A catalytic histidine, which carries a phosphate from one nucleotide to another, marked the site addressed on nucleoside diphosphate kinase from Eumetazoa. The target was paired with a 66-residue minibinder. All structures and effects described here were computed, and none was measured.

Target sequence: MSKDERTFLMIKPDAVHRGLIADIIKRFEQKGFKLVAMKFVKASEELLKKHYEELAKKPFYNGLVKYMGSGPVVAMVWEGQGAVLTCRAILGETDPAKSKPGTVRGDFSIHIGRNICHGSDSVDTANREIKLWFKDEELVDWEPEMAKWIYE

Starting binder: GGEMELLDDLMYEYMNAVEAGDRARKSELFPQVAAFFPSEHMAVDYAAYYKSQLPEAKRRYRRRRQ

The two are predicted to dock like this:
């Protein structure tokens, strides 16, 4: 809705191993979204336990957390009008086989379990994930000089 | 219990469909797997984790079928 809307995006370990970081970031920049935060990290066990906390009572929980912490990710925050839904549209369908050419998953991914990037599914989820993965001081307050060419 | 065994069986069958390249079977099974999770994102992450556990998952599946 507003130009202040933010979403959380995460380049997953499969994309990192495949050398797709730059190609994925390019798609959001070219759309005209503003990069607000980005870090290359191997997520801590504590962070991942909070990320997956709704699964805490499942028998696979600790294994999932350990698996997801075994490789690095690129965590990102992007800002702009309609960022949450538009960035998901840029990623394509969860199943890459159903994703159209021109989307991240349609161009770079084949299987669901290797779908290379996560994007928040709602503004509420985005706000939760941003707050979980980033401290307030890691969010950068800046204005692109060319905003007038992106918005009317 | 039974819910987790159902998920385990569904996930194993899903992985077999992936290995066979059976797009129709994958599309049929994945929504059933996803129904066990609060979000589709978590189901995707679970599928990635499950693949790393396939040897043990195969043993569990065979035992349940004896």
């Amino acid at each position: 809705m507003s130009k202040d809307e933010r979403t959380f995006l995460m380049i997953k370990p499969d994309a990192v191993h495949r050398g797709l970081i730059a190609d994925i970031i390019k798609r959001f920049e070219q759309k005209g979204f503003k990069l607000v935060a980005m870090k290359f990290v191997k997520a801590s066990e504590e962070l991942l336990k909070k990320h997956y906390e709704e699964l805490a009572k499942k028998p696979f929980y600790n294994g999932l957390v350990k698996y997801m912490g075994s490789g690095p990710v690129v965590a990102m925050v992007w800002e702009g009008q309609g960022a949450v839904l538009t960035c998901r549209a840029i990623l394509g369908e969860t199943d890459p086989a159903k994703s159209k050419p021109g989307t991240v998953r349609g161009d770079f991914s084949i299987h669901i379990g290797r779908n290379i990037c996560h994007g928040s599914d709602s503004v509420d989820t985005a706000n939760r994930e941003i707050k979980l993965w980033f401290k307030d001081e890691e969010l950068v307050d800046w204005e692109p000089e060319m905003a007038k060419w992106i918005y009317e | 219990g039974g819910e987790m065994e159902l998920l385990d069986d569904l996930m194993y069958e899903y992985m077999n469909a992936v290995e066979a390249g059976d797009r129709a079977r994958k599309s049929e099974l994945f929504p059933q797997v996803a129904a066990f999770f609060p979000s589709e994102h978590m189901a995707v992450d679970y599928a990635a984790y499950y693949k790393s556990q396939l040897p043990e998952a195969k043993r569990r599946y065979r035992r349940r079928r004896q």

The binder's third helix supplied most of the initial interface, running past the target's His118, Lys12 and Tyr67. Each trial altered the best design so far, called the parent sequence.

The first trial flagged H41N as probably tighter than the parent sequence. The histidine, early in the third helix, had only rested against the target's His118. Asparagine kept that contact and hydrogen-bonded to both His118 and the backbone of Gly119, suggesting that a short amide suited this polar spot. The change was carried forward.

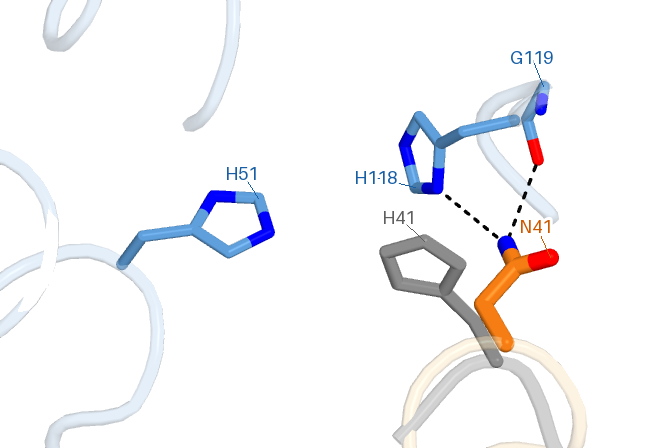
H41N beside target His118 and Gly119, with the old side chain gray, the new one orange and target residues blue. Throughout, dashed lines are the polar contacts of just the one model drawn; the text counts only contacts that most of the models share.

In the F30W, Y46M and A48L variant, predicted recognition of the target was poorer. Position 30, in the second helix, still touched the target's Ile112, while positions 46 and 48, in the third, still met its Phe60 and Tyr67. These unchanged partners left the decline unexplained.

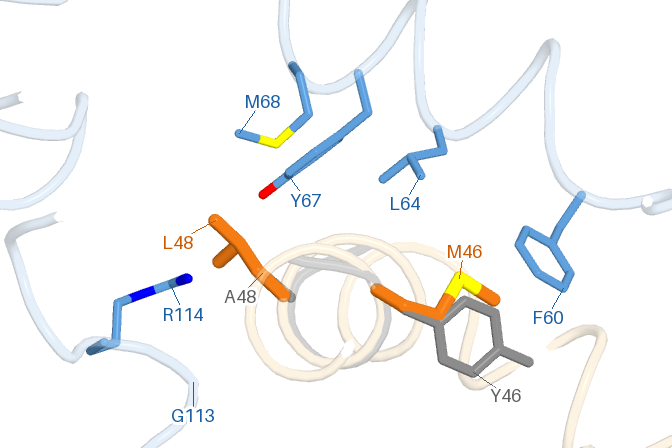
A48L and Y46M near target Phe60 and Tyr67.

With S27Q and F30V in place, modelled binding stayed level. Both serine and glutamine merely grazed the target's Lys98, and valine gave up the phenylalanine's contact with Ile112. That contact seemed dispensable, at least alongside Gln27.

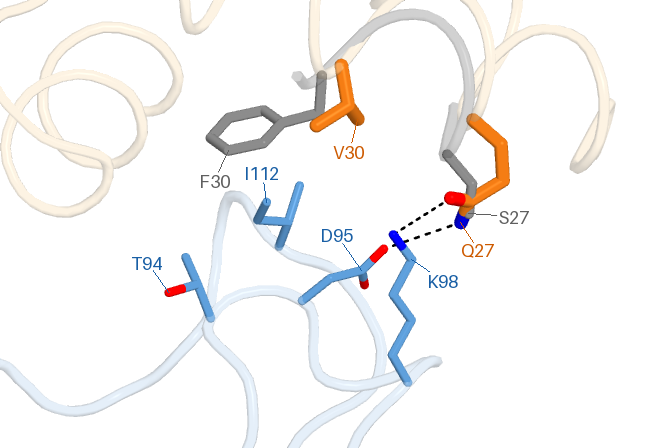
S27Q and F30V near target Lys98 and Ile112.

Y49R was evaluated next, and was predicted to give a far looser binder than the parent sequence. The tyrosine had lain against Gly63, Leu64 and Tyr67 on a target helix. Arginine bonded to the Gly63 backbone but lost Leu64, and the binder's Ser52 parted from Tyr67. A flexible, charged side chain was probably a poor substitute for a ring on this largely nonpolar surface.

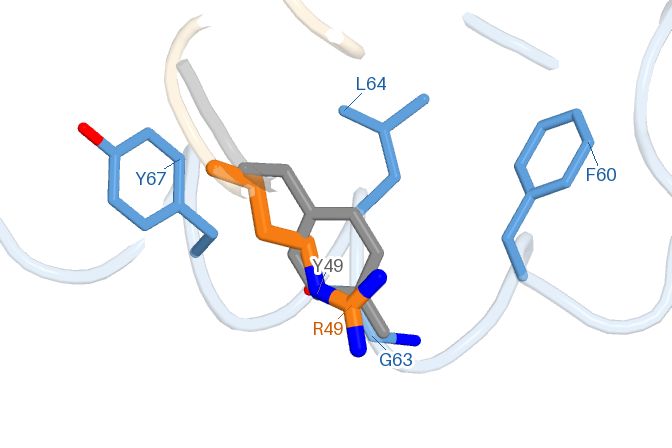
Y49R against target Gly63, Leu64 and Tyr67.

Versus the parent sequence, K26Q with A48S was expected to bind better. Position 26 had no lasting contact in either form. At 48, where alanine had leaned on the target's Tyr67, serine formed hydrogen bonds with Tyr67, Arg114 and the backbone of Gly113. The small hydroxyl offered a plausible explanation, although it was not tested alone. Both changes were retained.

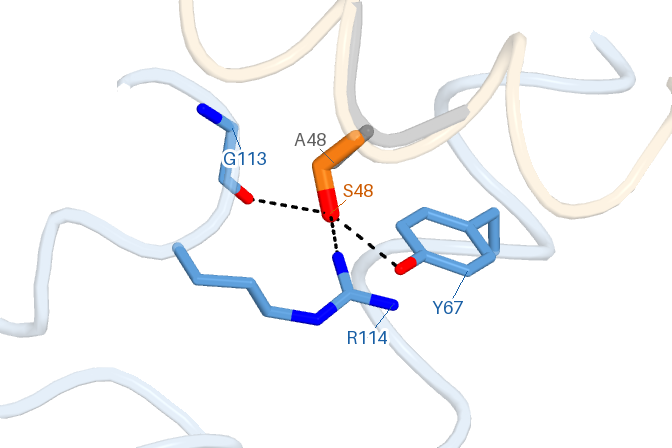
A48S among target Tyr67, Gly113 and Arg114.

When S27P, Y49L and S52Y were introduced, computed binding weakened. Leucine kept the partners of the binder's Tyr49, and the new tyrosine at 52 bonded to the target's Arg114, but the binder's Ser48 lost its bonds to Tyr67 and Arg114. Proline, which lacks the backbone hydrogen that stabilizes a helix, only brushed the target's Lys98. Any of the changes could have been responsible.

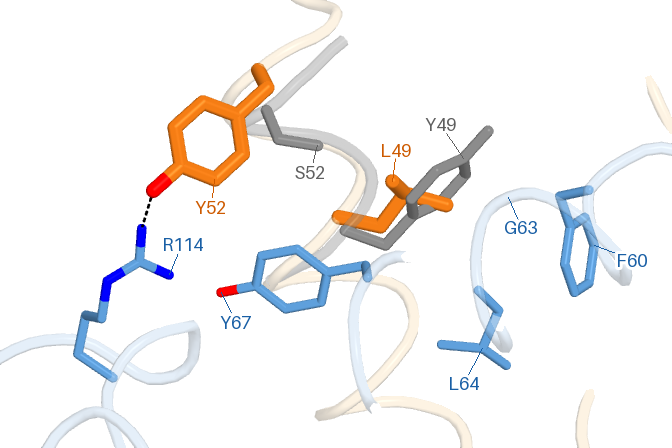
Y49L and S52Y near target Leu64, Tyr67 and Arg114.

The pairing of M4Y and V44E came out as probably looser. In the first helix, tyrosine covered the target's Pro59 and Phe60 as methionine had. Valine had nestled against the target's Thr94 and Ile112; glutamate added salt bridges to Lys12 and Arg105 and hydrogen bonds to Thr94 and Asn115, while the binder's Ser48 lost its backbone bond to Tyr67. The new bonds may not have repaid the cost of taking a charge out of water.

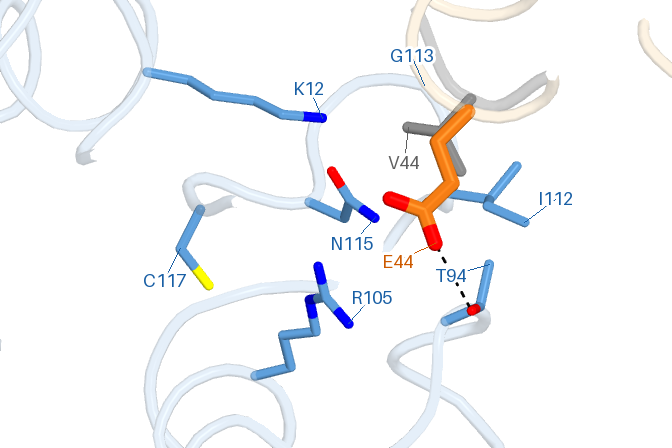
V44E among target Lys12, Thr94, Arg105 and Asn115.

In the E40L, V44D and Y49F variant, predicted recognition was poorer. Leucine could not keep the glutamate's hydrogen bond to the target's Thr94. Aspartate paired with Lys12 but left Thr94 and Ile112, while phenylalanine preserved the tyrosine's packing. The binder's Asp45 gained a bond to His118, but its Ser48 let go of Tyr67 and Arg114. No single cause could be separated out.

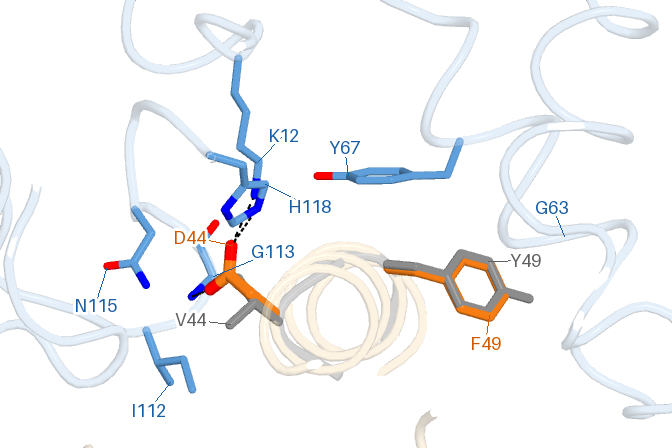
V44D and Y49F near target Lys12, Tyr67 and Ile112.

With F36L, K51R and L54W in place, predicted binding rose. None of the original residues had steadily touched the target, and of their replacements only Arg51 came near, skimming its Arg114. Elsewhere the binder's Arg23 settled against Ile110, while its Tyr14 and Val18 left Ile112 and His111. The contacts gave no clear reason for the gain, which may have been indirect. All three changes entered the parent sequence.

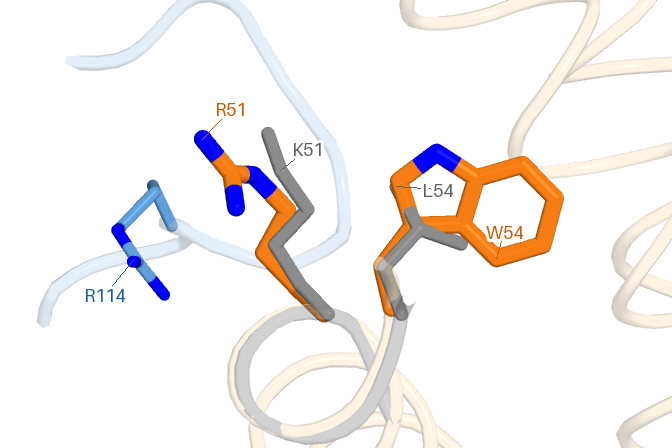
K51R and L54W with target Arg114.

R23W yielded a binder predicted to be about as tight as the parent sequence. From the second helix, arginine had lain along the target's Ala97 and Ile110, whereas tryptophan met His111. The binder's Gln26 and Val44 gained contacts with Ile112 and Thr94, perhaps offsetting the loss of Ser48's bonds to Arg114 and Gly113 and its backbone bond to Tyr67. The change was not kept.

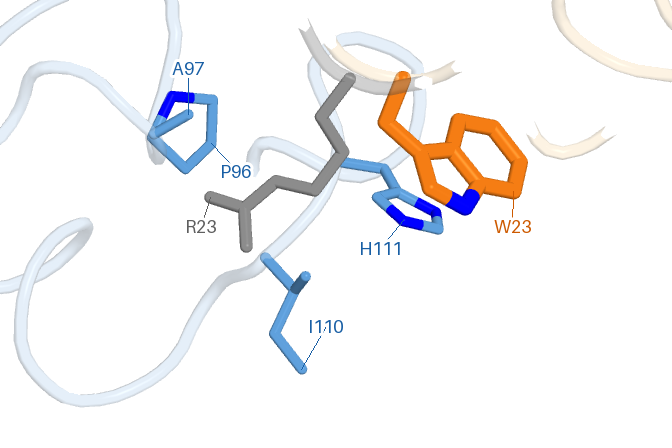
R23W near target Ala97, Ile110 and His111.

Against the parent sequence, R23Y with N41Q was expected to bind worse. Tyrosine touched the target's Ile110 and His111 but not Ala97. Glutamine stayed against His118, yet bonded to Arg105 in place of the Gly119 backbone. Its extra methylene may have carried the amide past the better partner, though the tyrosine could also have contributed.

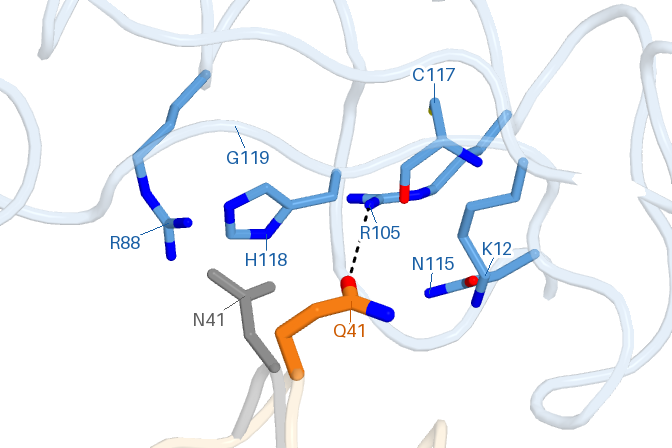
N41Q near target Arg105, His118 and Gly119.

When M42F, D45G and Y49I were introduced, predicted binding was greatly weakened, and the binder could not be placed reliably on the target. Met42 had contacted the target's Tyr52 and Leu55, Asp45 its Lys12, Tyr52 and Met68, and Tyr49 the patch around Leu64. With these central positions altered together, the loss could not be assigned to any one.

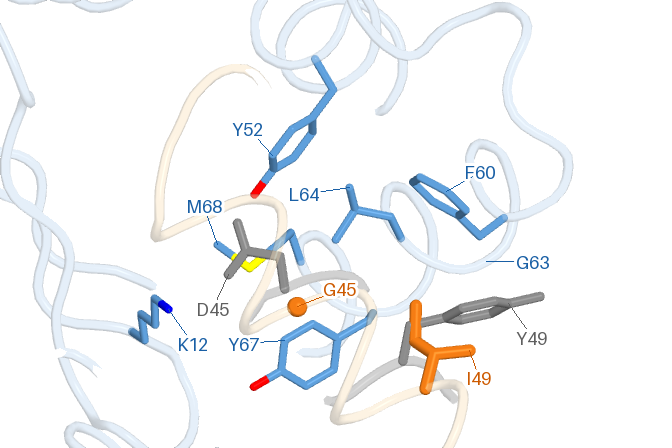
Y49I and D45G with target Lys12, Tyr52, Leu64 and Tyr67.

D45M alone registered as probably looser. Aspartate had made a salt bridge with the target's Lys12 and a hydrogen bond with its Tyr52. Methionine filled the space between those residues and Met68 but formed neither bond, and the binder's Ser48 lost its backbone bond to Tyr67. The site apparently rewarded the carboxylate, as befits a cleft that handles phosphates.

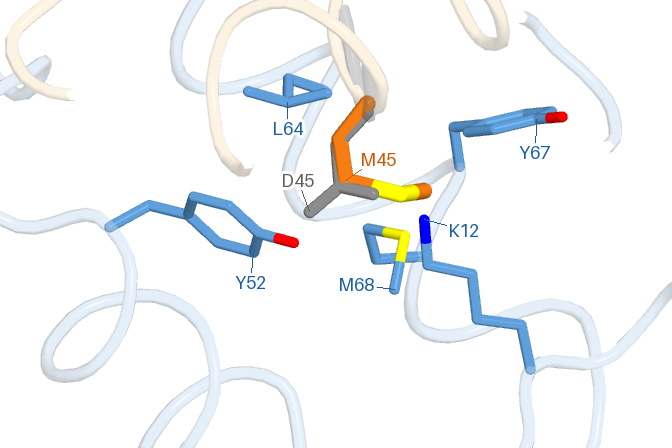
D45M among target Lys12, Tyr52 and Met68.

In the L7T and S48Y variant, modelled recognition was much poorer. Threonine lost the leucine's faint touch on the target's Phe60. Tyrosine reached Lys12 and bonded to Asp14 and the backbones of Asn115 and Ile116, replacing the serine's hydrogen bonds, while the binder's Arg23 left Ile110. Together with the earlier leucine variant, this hinted that position 48 had little room, though neither bulky residue was tried alone.

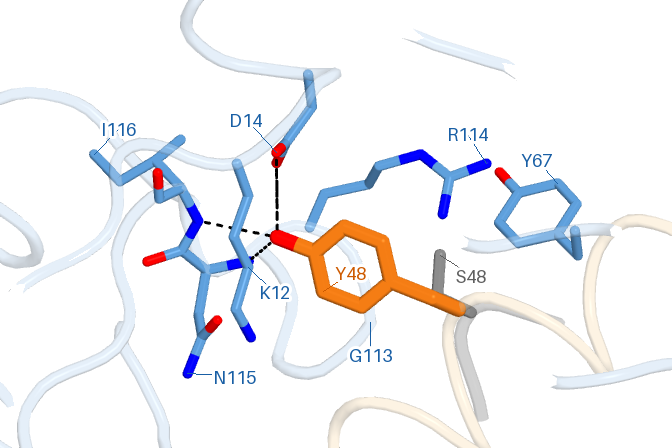
S48Y among target Lys12, Asp14, Tyr67 and Asn115.

With M42Y and V44H in place, computed binding fell. Tyrosine kept the methionine's partners and bonded to the target's Glu54 and His51 backbone. Histidine, where valine had simply touched Ile112, bonded to Thr94, Asn115 and the Ile112 backbone. The binder's Ser39 gained a bond to Asp121, but its Arg23 left Ala97 and Ile110, and its Phe30 left Thr94. The larger side chains may have shifted the second helix away.

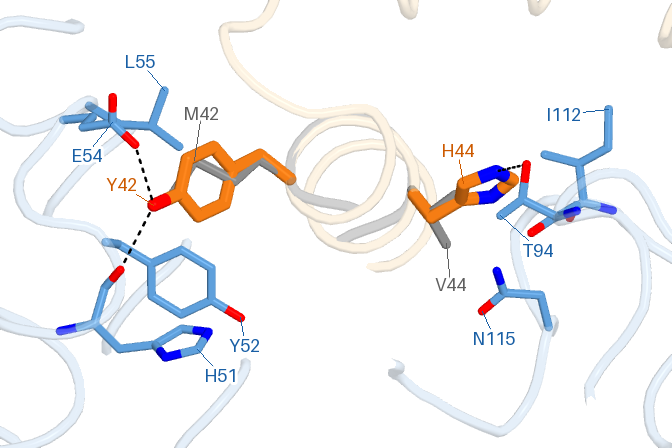
V44H and M42Y near target His51, Glu54, Thr94 and Asn115.

R65K produced a binder predicted to hold the target about as tightly as the parent sequence. Near the end of the third helix, neither side chain made steady contact, and the charge was conserved. The arginine stayed.

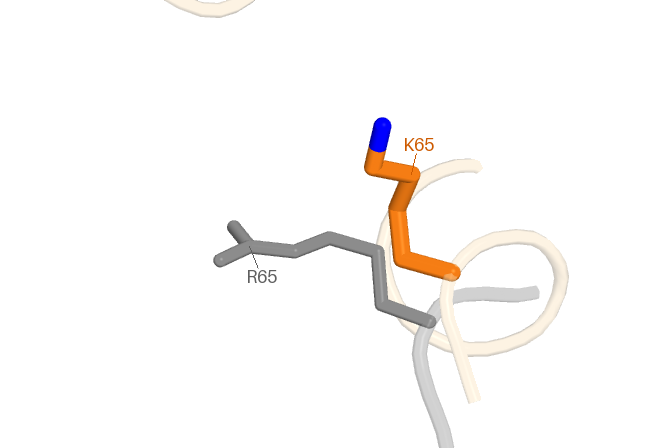
R65K, with no target residue close enough to be drawn.

The best design overall combined K26Q, F36L, H41N, A48S, K51R and L54W. It had a confidently modelled interface and was predicted to bind far better than the starting binder.

Final binder: GGEMELLDDLMYEYMNAVEAGDRARQSELFPQVAALFPSENMAVDYASYYRSQWPEAKRRYRRRRQ

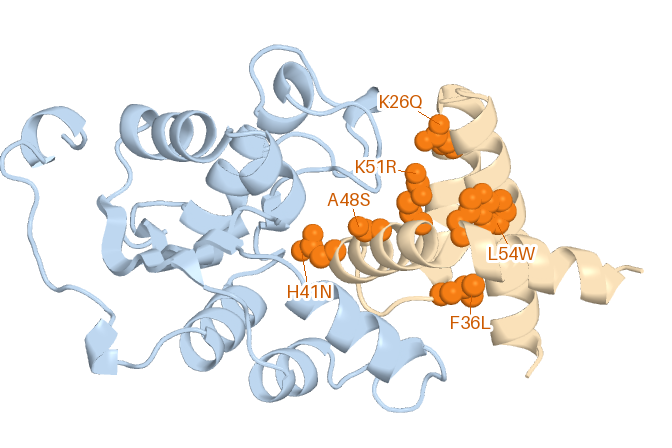
The final complex, with the target pale blue, the binder pale orange and side chains that differ from the start as orange spheres.

The predictions favored a third helix with compact polar groups facing the cleft: a short amide at 41 for the target's His118 and Gly119, a carboxylate at 45 for its Lys12 and Tyr52, and, less certainly, a small hydroxyl at 48 for its Tyr67, Gly113 and Arg114. Beside these, they favored tyrosine at 49 over the target's Gly63, Leu64 and Tyr67. The binder's Met4, Phe37, Pro38, Met42 and Tyr46 covered the surface around the target's Leu55 and Phe60, and Val44 met Ile112, while positions 23, 27 and 30 seemed more forgiving.

The clearest changes to avoid were arginine at 49 and methionine at 45, each unfavorable in isolation. Bulk at 48 and charged or larger polar residues at 44 also accompanied weaker predicted binding, though always with other changes. On this target, extra hydrogen bonds alone did not ensure a better prediction.